Biochemist: The target is the protein component of ribonuclease P from Buchnera aphidicola: MNKICLFFFTEEFRLSKAVHFNFVFTKPFRVKISEIILLGRYNSLKNSRIGISISKKNIKYAHERNRLKRVIRETFRVSKCRMIGIDFIIIVTKNAVKINSSIFREKLNRLWLNVFKKKIFYQ

The starting binder is a nanobody: QVQLQESGGGLVQPGGSLRLSCAASGDTSNIVVVGWYRQAPGHQRELVAVKIIYGMTNYTESVKGRFTISRDNARKMVYLQMNSLKPEDTAVYYCNALDAGGDDDDDEGYDYWGQGTQVTVSS

Folding the sequences together gives this model.
């Protein structure tokens, strides 16, 4: 709703420090599709945060890795998962090379919706 | 299916070193994260080291600079080199591997754990 807060919170929604990645790795829940493994853990904040791992071995060109990161961040930003207080680590598998961006975006939108439903109704 | 077996634990004096090994057997082609966790009596299991395959490597703060996780893909081995050991490092150490799985998997995710190896640091 408040668009000014979106600009101000881009770094606030990014999982960037090793200690925050380690927090998730210690006791994550998992959701996976063939292109993405999502790890998550409640952080006790209002907002969710996202960290993205894309292997240079699987996706050689930096502009492609950056494009995939952008799609992931864009779908997250408009999803209901943004404000449920979960730290997410998104691991892009080699299978993401096999699908185009339109299919990748559709799968991500479905993934975020499924995560939201699962966590809202069972927590 | 993947099976994990740890070895290399034992009794060591403070300041000493140990190298833990984790042998993987079975189909490891879809393993995307490997890690070492530890659990001391009366404590929750905690992360020690985690490596996303071809991606980030993180350590819990108390072992950073002293412990190193590494892999040998050809031998299907994961290692934890532990230097400058302290009594606080005494625990059962567990190897962990996260499997991305195949194309269609609707469970919560899938990970493998070894049975653990005891490390005791005492004078």
């Amino acid at each position: 709703m408040n668009k000014i807060c979106l600009f101000f919170f881009t770094e606030e929604f990014r999982l960037s420090k090793a200690v925050h990645f380690n927090f998730v790795f210690t006791k994550p829940f998992r959701v996976k599709i063939s292109e993405i493994i999502l790890l998550g853990r409640y952080n006790s904040l209002k907002n969710s945060r996202i960290g993205i791992s894309i292997s240079k071995k699987n996706i050689k060109y930096a502009h492609e890795r950056n494009r995939l990161k952008r799609v992931i961040r864009e779908t997250f930003r408009v999803s209901k998962c943004r404000m449920i207080g979960i730290d997410f680590i998104i691991i892009v598998t080699k299978n993401a090379v096999k699908i185009n961006s339109s299919i990748f975006r559709e799968k991500l939108n479905r993934l975020w919706l499924n995560v939201f439903k699962k966590k809202i109704f069972y927590q | 299916q993947v099976q994990l077996q740890e070895s290399g634990g034992g009794l060591v004096q403070p300041g000493g070193s140990l190298r833990l090994s984790c042998a993987a057997s079975g189909d490891t082609s879809n393993i995307v994260v490997v890690g070492w966790y530890r659990q001391a009596p009366g404590h929750q299991r905690e992360l020690v080291a985690v490596k996303i395959i071809y991606g980030m490597t993180n350590y819990t703060e108390s072992v950073k600079g002293r412990f190193t996780i590494s892999r040998d893909n050809a031998r299907k081995m994961v290692y934890l080199q532990m230097n400058s050991l302290k009594p606080e490092d005494t625990a059962v150490y567990y190897c962990n591997a996260l499997d991305a799985g195949g194309d269609d998997d609707d469970d919560e995710g899938y990970d493998y754990w070894g049975q653990g190896t005891q490390v005791t640091v005492s004078s």

Where do they meet?

Structural biologist: None of these binders has been made or assayed; structures and outcomes alike are computed. With each chain numbered sequentially, the site joins a helix to neighboring strands. Binder Val50 and Ile52 cover target Phe25, while binder Asn58 and Tyr59 hydrogen-bond to target Asn22. The acidic CDR3 loop meets the target's basic Arg30 and Lys32 and hydrophobic Ile37 and Leu39.

Biochemist: With that nanobody as the baseline, what does Asp103→Ser do in CDR3?

Structural biologist: Predicted affinity is much higher, and this mutant becomes the baseline. The aspartate only grazes target Ser34, and the serine only grazes Lys32, but binder Gly101 gains a backbone hydrogen bond to that lysine. Removing one charge from a crowded acidic stretch may let the loop settle.

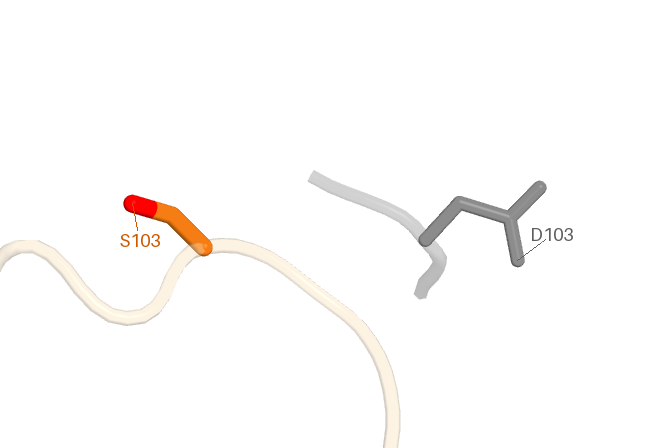
Asp103→Ser overlaid on the new pose, old side chain gray and new orange, with no target residue (otherwise blue) near enough to draw. In every panel, a dashed line is a polar contact in that particular model; a bond that most other predictions lack is treated as absent in the text.

Biochemist: What about Gly101→Asp/Ser103→Ile in the same loop?

Structural biologist: The pair is predicted to be helpful, and both carry forward. Position 101 keeps its bond, and Ile103 rests against target Ile33, a hydrophobic match. Binder Asp104 gains a salt bridge to target Arg30 and backbone pairing with Lys32, while binder Asp105 reaches target Val31. Either mutation could be responsible.

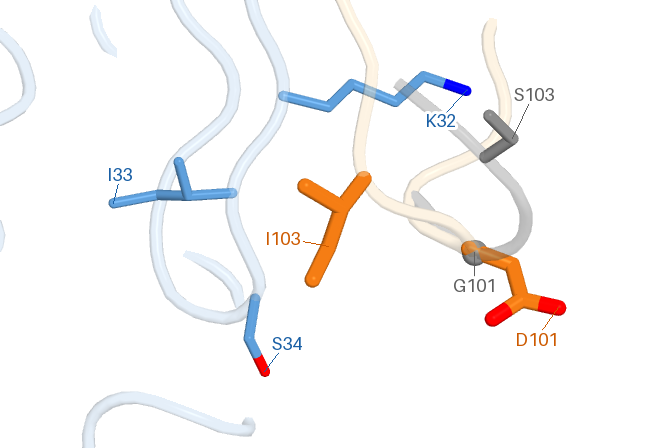
Gly101→Asp/Ser103→Ile beside target Lys32, Ile33 and Ser34.

Biochemist: And Val33→Asn/Ala100→Val, in CDR1 and CDR3?

Structural biologist: It underperforms badly in silico, so the baseline stays. Binder Val33 lightly touches target Phe25 and Ile91, as binder Ala100 does target Ile37 and Thr93. The mutant has no reliable pose, so a polar amide among hydrophobic groups, or crowding at 100, is only a guess.

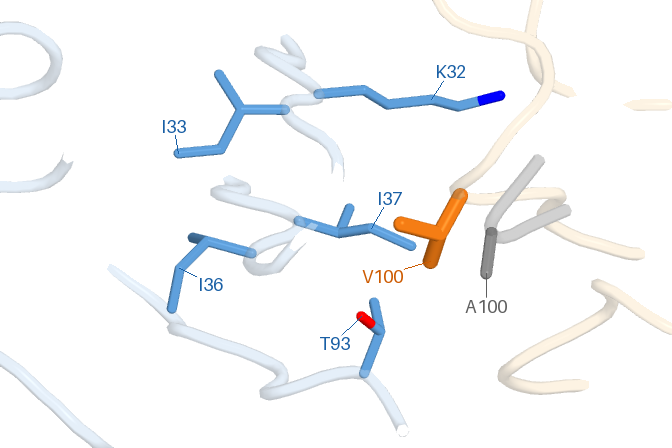
Ala100→Val overlaid on the baseline pose, near target Ile37 and Thr93.

Biochemist: How does Tyr54→Asn/Asp106→Asn fare?

Structural biologist: It is expected to be a much weaker binder. In the baseline, CDR2's Tyr54 lies against target Lys57, and CDR3's Asp106 holds target Arg30 through both backbone and charge. The new placement is uncertain, but asparagine offers neither a broad ring nor a negative charge.

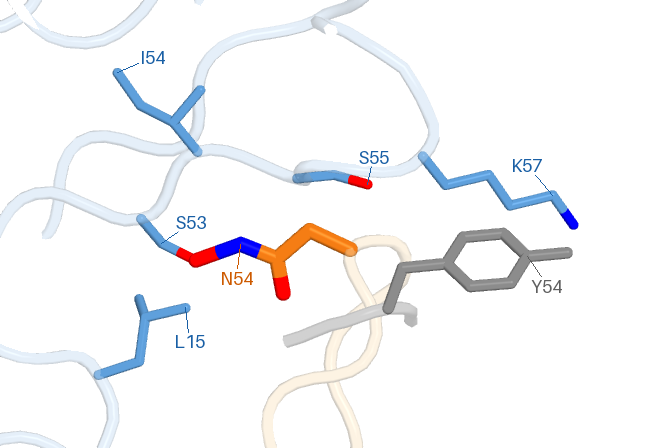
Tyr54→Asn near target Ser53, Ser55 and Lys57.

Biochemist: What of Asp107→Asn/Asp111→Thr in CDR3?

Structural biologist: That is computed to be highly unfavorable. Binder Asp107 forms a salt bridge with target Lys119, and binder Asp111 with target Arg30 and Lys32. No trustworthy pose emerges; neutral replacements presumably suit this positive surface poorly.

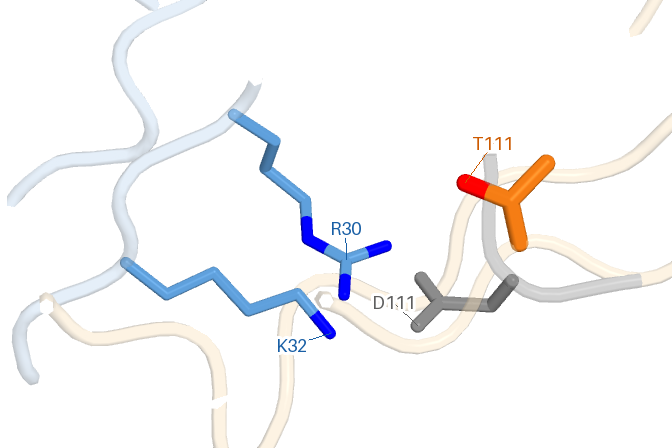
Asp111→Thr overlaid on the baseline pose, with target Arg30 and Lys32.

Biochemist: And Asp106→Tyr/Tyr110→Leu, also in CDR3?

Structural biologist: Predicted affinity is far lower. Tyr106 finds target Phe29, Val31 and Lys118 but gives up the bonds to Arg30. Leu110 loses the tyrosine's hydrogen bond to the target's Phe25 backbone and its contact with Pro28. Binder Asp104 also loses its salt bridge. The new packing apparently cannot repay these losses.

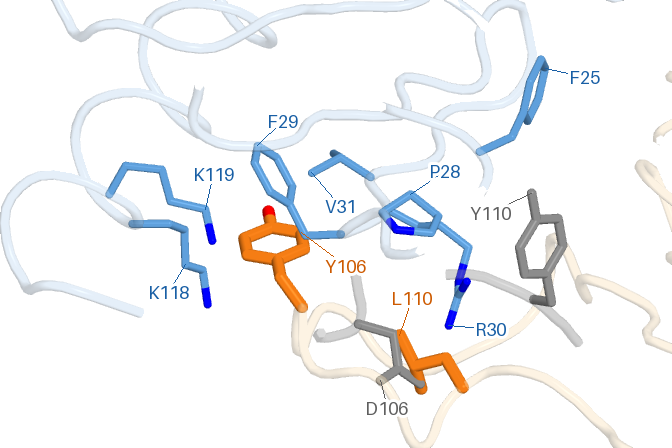
Asp106→Tyr/Tyr110→Leu among target Phe25, Pro28, Phe29, Arg30 and Lys118.

Biochemist: In CDR2, what does Ile52→Ser/Tyr54→Trp do?

Structural biologist: It is predicted to be very harmful. Binder Ile52 normally sits against target Phe25 and Ser53. Serine would supply less hydrophobic surface, and tryptophan might not fit beside target Lys57, but without a dependable pose neither explanation is established.

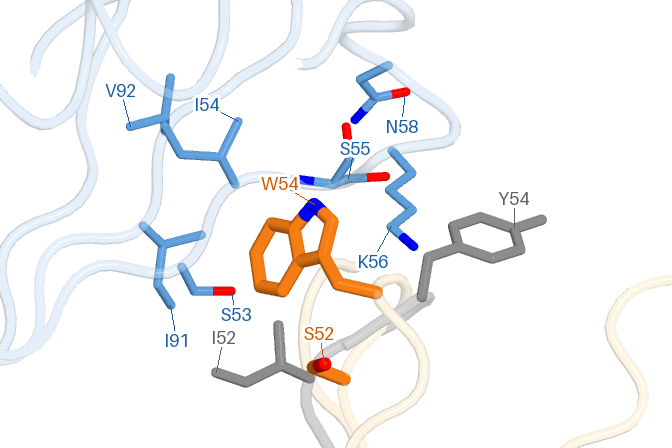
Ile52→Ser/Tyr54→Trp overlaid on the baseline pose, near target Ser53, Ser55 and Ile91.

Biochemist: What about Tyr110→Phe alone?

Structural biologist: This mutant strongly underperforms the baseline in silico. The ring still meets target Pro28, but without the hydroxyl, the hydrogen bond to Phe25 disappears. Binder Ile103, Asp104 and Asp105 also lose contacts along the target's strand, suggesting an effect that spreads through the loop.

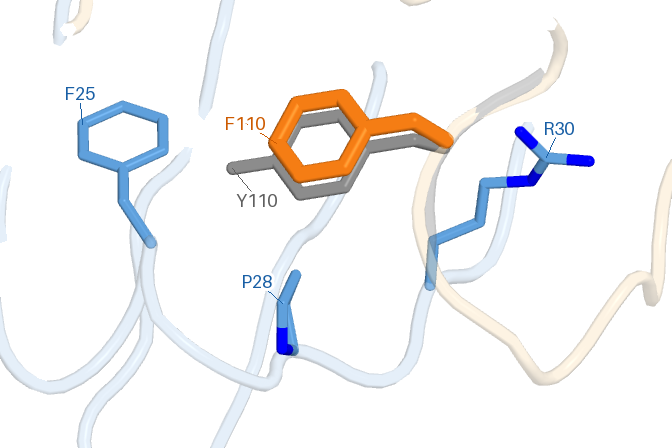
Tyr110→Phe with target Phe25, Pro28 and Arg30.

Biochemist: And Tyr54→Ile/Asp106→Lys?

Structural biologist: A far weaker binder is expected, and its position is unresolved. Lysine would put a positive charge where aspartate pairs with target Arg30, inviting repulsion, while isoleucine removes the ring lying against target Lys57.

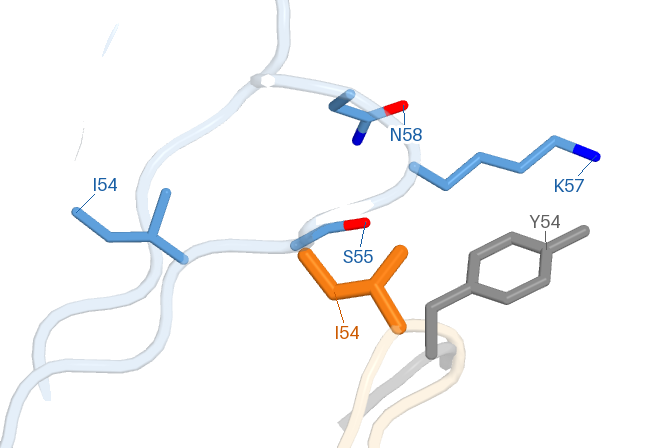
Tyr54→Ile overlaid on the baseline pose, near target Ser55 and Lys57.

Biochemist: How about Asp101→Ala/Ile103→Gly?

Structural biologist: The combination is computed to be very unfavorable. Ala101 keeps the backbone bond to target Lys32, and Gly103 trades packing on target Ile33 for backbone pairing with Ser34. However, binder Asp104 loses its salt bridge, and binder Leu98 and Asp99 lose contacts too. Glycine may make the loop too flexible, though its effect isn't isolated.

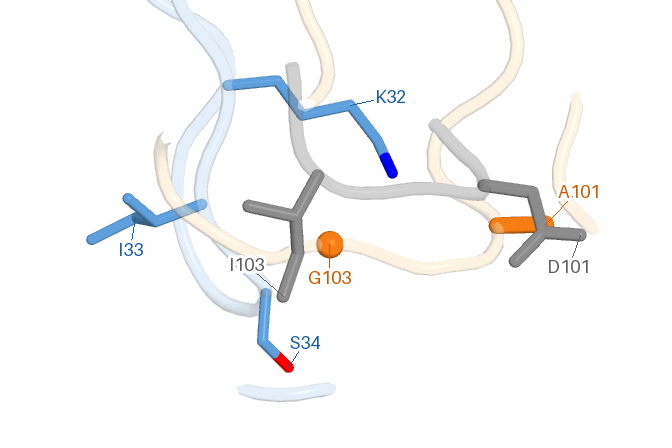
Asp101→Ala/Ile103→Gly beside target Lys32, Ile33 and Ser34.

Biochemist: What happens with Asp105→Val/Tyr110→Phe?

Structural biologist: It outperforms the baseline in silico and takes its place. Val105 gives up a salt bridge to target Lys118 but still nestles against that residue and Val31. Phe110 again keeps target Pro28 and loses the hydrogen bond, and binder Ile103 loosens from target Ile33. Since Tyr110→Phe alone is predicted to be harmful, valine appears to make the difference here, perhaps because a branched hydrophobic side chain suits target Val31 and the lysine's hydrocarbon stem.

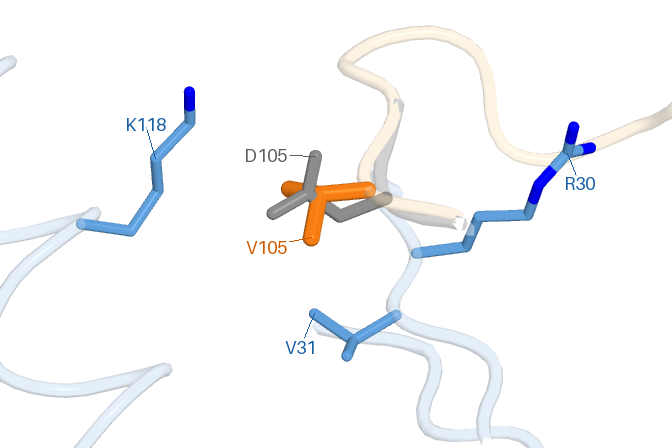
Asp105→Val with target Arg30, Val31 and Lys118.

Biochemist: What does Val33→Leu do in CDR1?

Structural biologist: Predicted affinity is much lower. Leucine contacts target Phe25 as valine does, and some packing is gained nearby. But binder Leu98 leaves target Leu39, and binder Gly109 loses its backbone bonds to target Pro28 and Arg30. The extra bulk may displace CDR3.

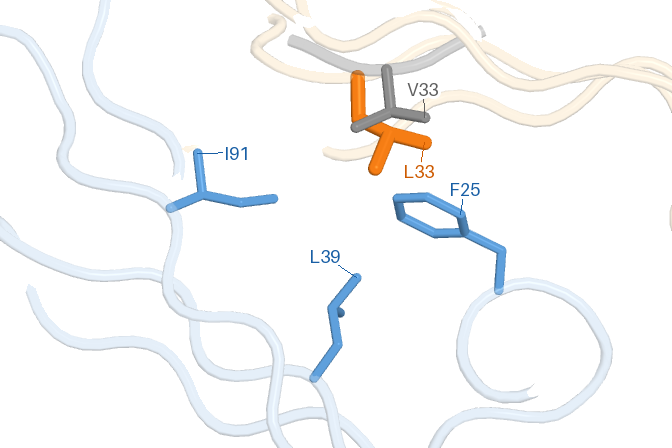
Val33→Leu near target Phe25, Leu39 and Ile91.

Biochemist: And Ile52→Thr/Asp104→Phe?

Structural biologist: Together they are predicted to be very harmful, with no convincing docked arrangement. Phenylalanine cannot reproduce Asp104's salt bridge to target Arg30, and threonine would offer target Phe25 a smaller, more polar partner than isoleucine.

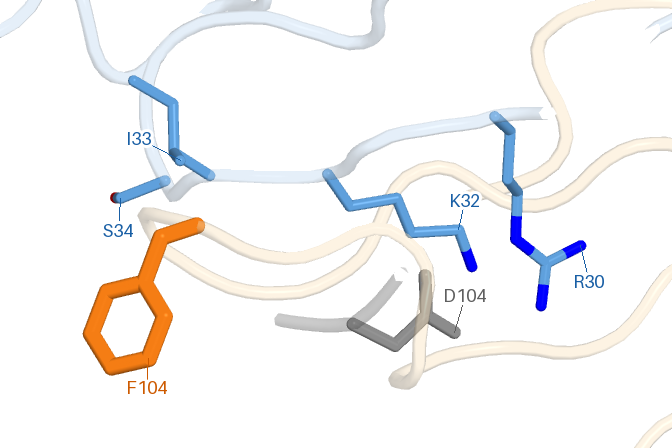
Asp104→Phe overlaid on the baseline pose, by target Arg30 and Lys32.

Biochemist: What about Tyr54→Leu/Gly109→Met?

Structural biologist: It underperforms by a wide margin in silico. Leu54 retains contact with target Lys57. In CDR3, Met109 reaches target Phe25, Pro28 and Leu39 but loses glycine's backbone pairing with Pro28. Binder Leu98 and Phe110 lose their hold on target Leu39 and Pro28, respectively, so methionine may simply compete with its neighbors.

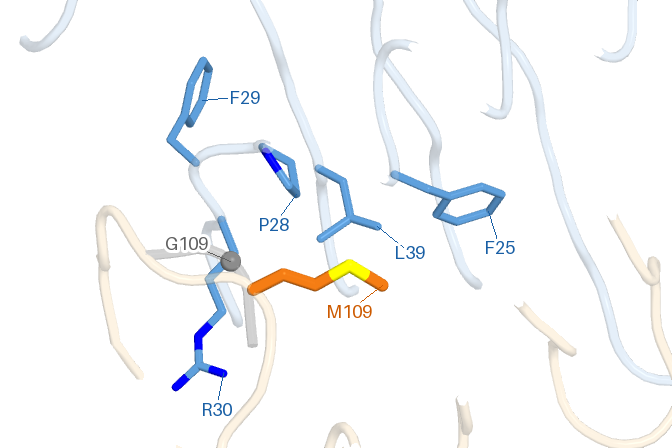
Gly109→Met among target Phe25, Pro28, Arg30 and Leu39.

Biochemist: How does Leu98→Val/Asp107→Tyr fare in CDR3?

Structural biologist: It is computed to be strongly unfavorable, and cannot be placed reliably. Valine may fall short of target Ile37 and Leu39, which leucine reaches, and tyrosine lacks the charge that pairs with target Lys119.

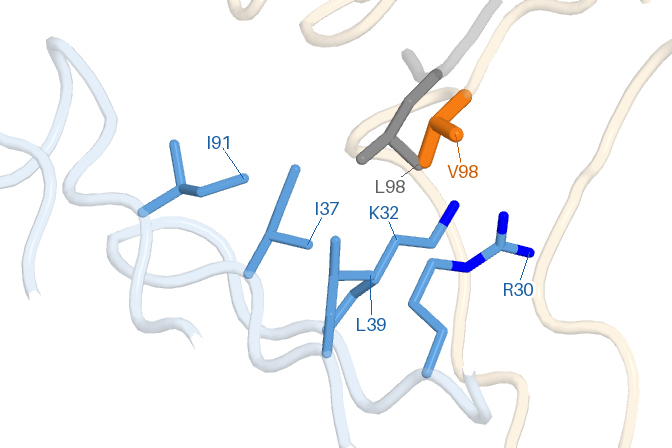
Leu98→Val near target Arg30, Ile37 and Leu39.

Biochemist: And Tyr54→Ser/Phe110→Met?

Structural biologist: This is expected to be a much weaker binder. It removes the rings resting on target Lys57 and Pro28. Lost packing is plausible, though the model is too uncertain to show new contacts.

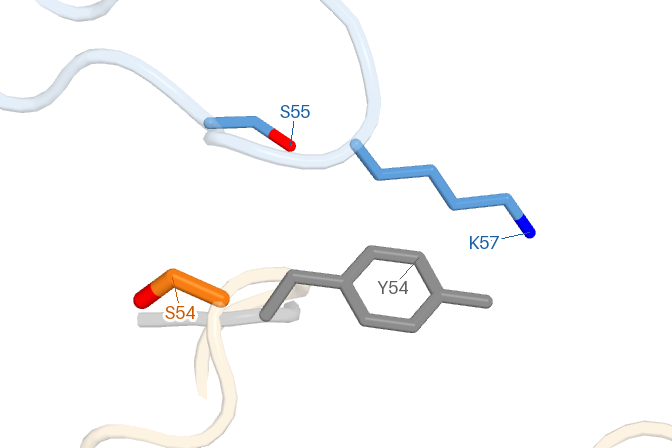
Tyr54→Ser overlaid on the baseline pose, with target Ser55 and Lys57.

Biochemist: What about Asn30→Arg/Ile103→Leu?

Structural biologist: Predicted affinity is far lower, with no settled pose. Binder Asn30, in CDR1, only brushes target Lys94, and binder Ile103 now just skims target Lys32 through Ser34. These faint contacts don't explain the result, although arginine might be repelled by the lysine near it.

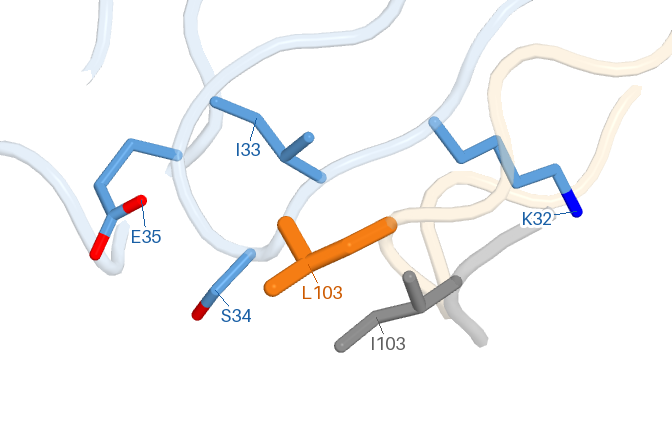
Ile103→Leu overlaid on the baseline pose, beside target Lys32, Ile33 and Ser34.

Biochemist: Which design is best overall?

Structural biologist: The one carrying Gly101→Asp/Asp103→Ile/Asp105→Val/Tyr110→Phe, whose predicted affinity is far higher than the starting nanobody's: QVQLQESGGGLVQPGGSLRLSCAASGDTSNIVVVGWYRQAPGHQRELVAVKIIYGMTNYTESVKGRFTISRDNARKMVYLQMNSLKPEDTAVYYCNALDADGIDVDDEGFDYWGQGTQVTVSS

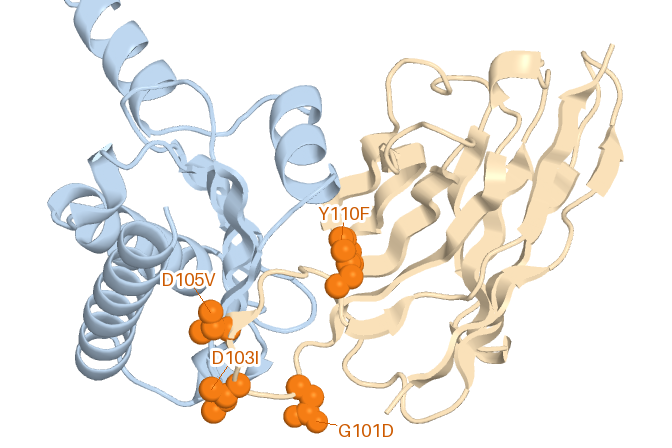
The final complex, target pale blue and binder pale orange, with side chains that differ from the start as orange spheres.

Biochemist: So what does this target want from a binder?

Structural biologist: The predictions favor snug hydrophobic packing beside an acidic loop. Binder Val33, Tyr37, Val50 and Ile52 surround target Phe25, binder Leu98 covers target Ile37 and Leu39, and rings at binder positions 54 and 110 meet target Lys57 and Pro28. Binder aspartates 104, 106, 107 and 111 pair with the target's Arg30, Lys32 and Lys119, while the CDR3 backbone bonds along target Pro28, Arg30 and Lys32. Not every acid is needed: uncharged residues are favored at binder position 103 and, at least alongside Phe110, valine at 105.

The predictions argue against enlarging binder Val33 or removing the Tyr110 hydroxyl on its own. They also disfavor replacing those paired aspartates, Tyr54 or Gly109, or shrinking Ile52 or Leu98, although that evidence comes only from double mutants. Extra packing looks like a poor trade when it costs CDR3 its backbone pairing with the target.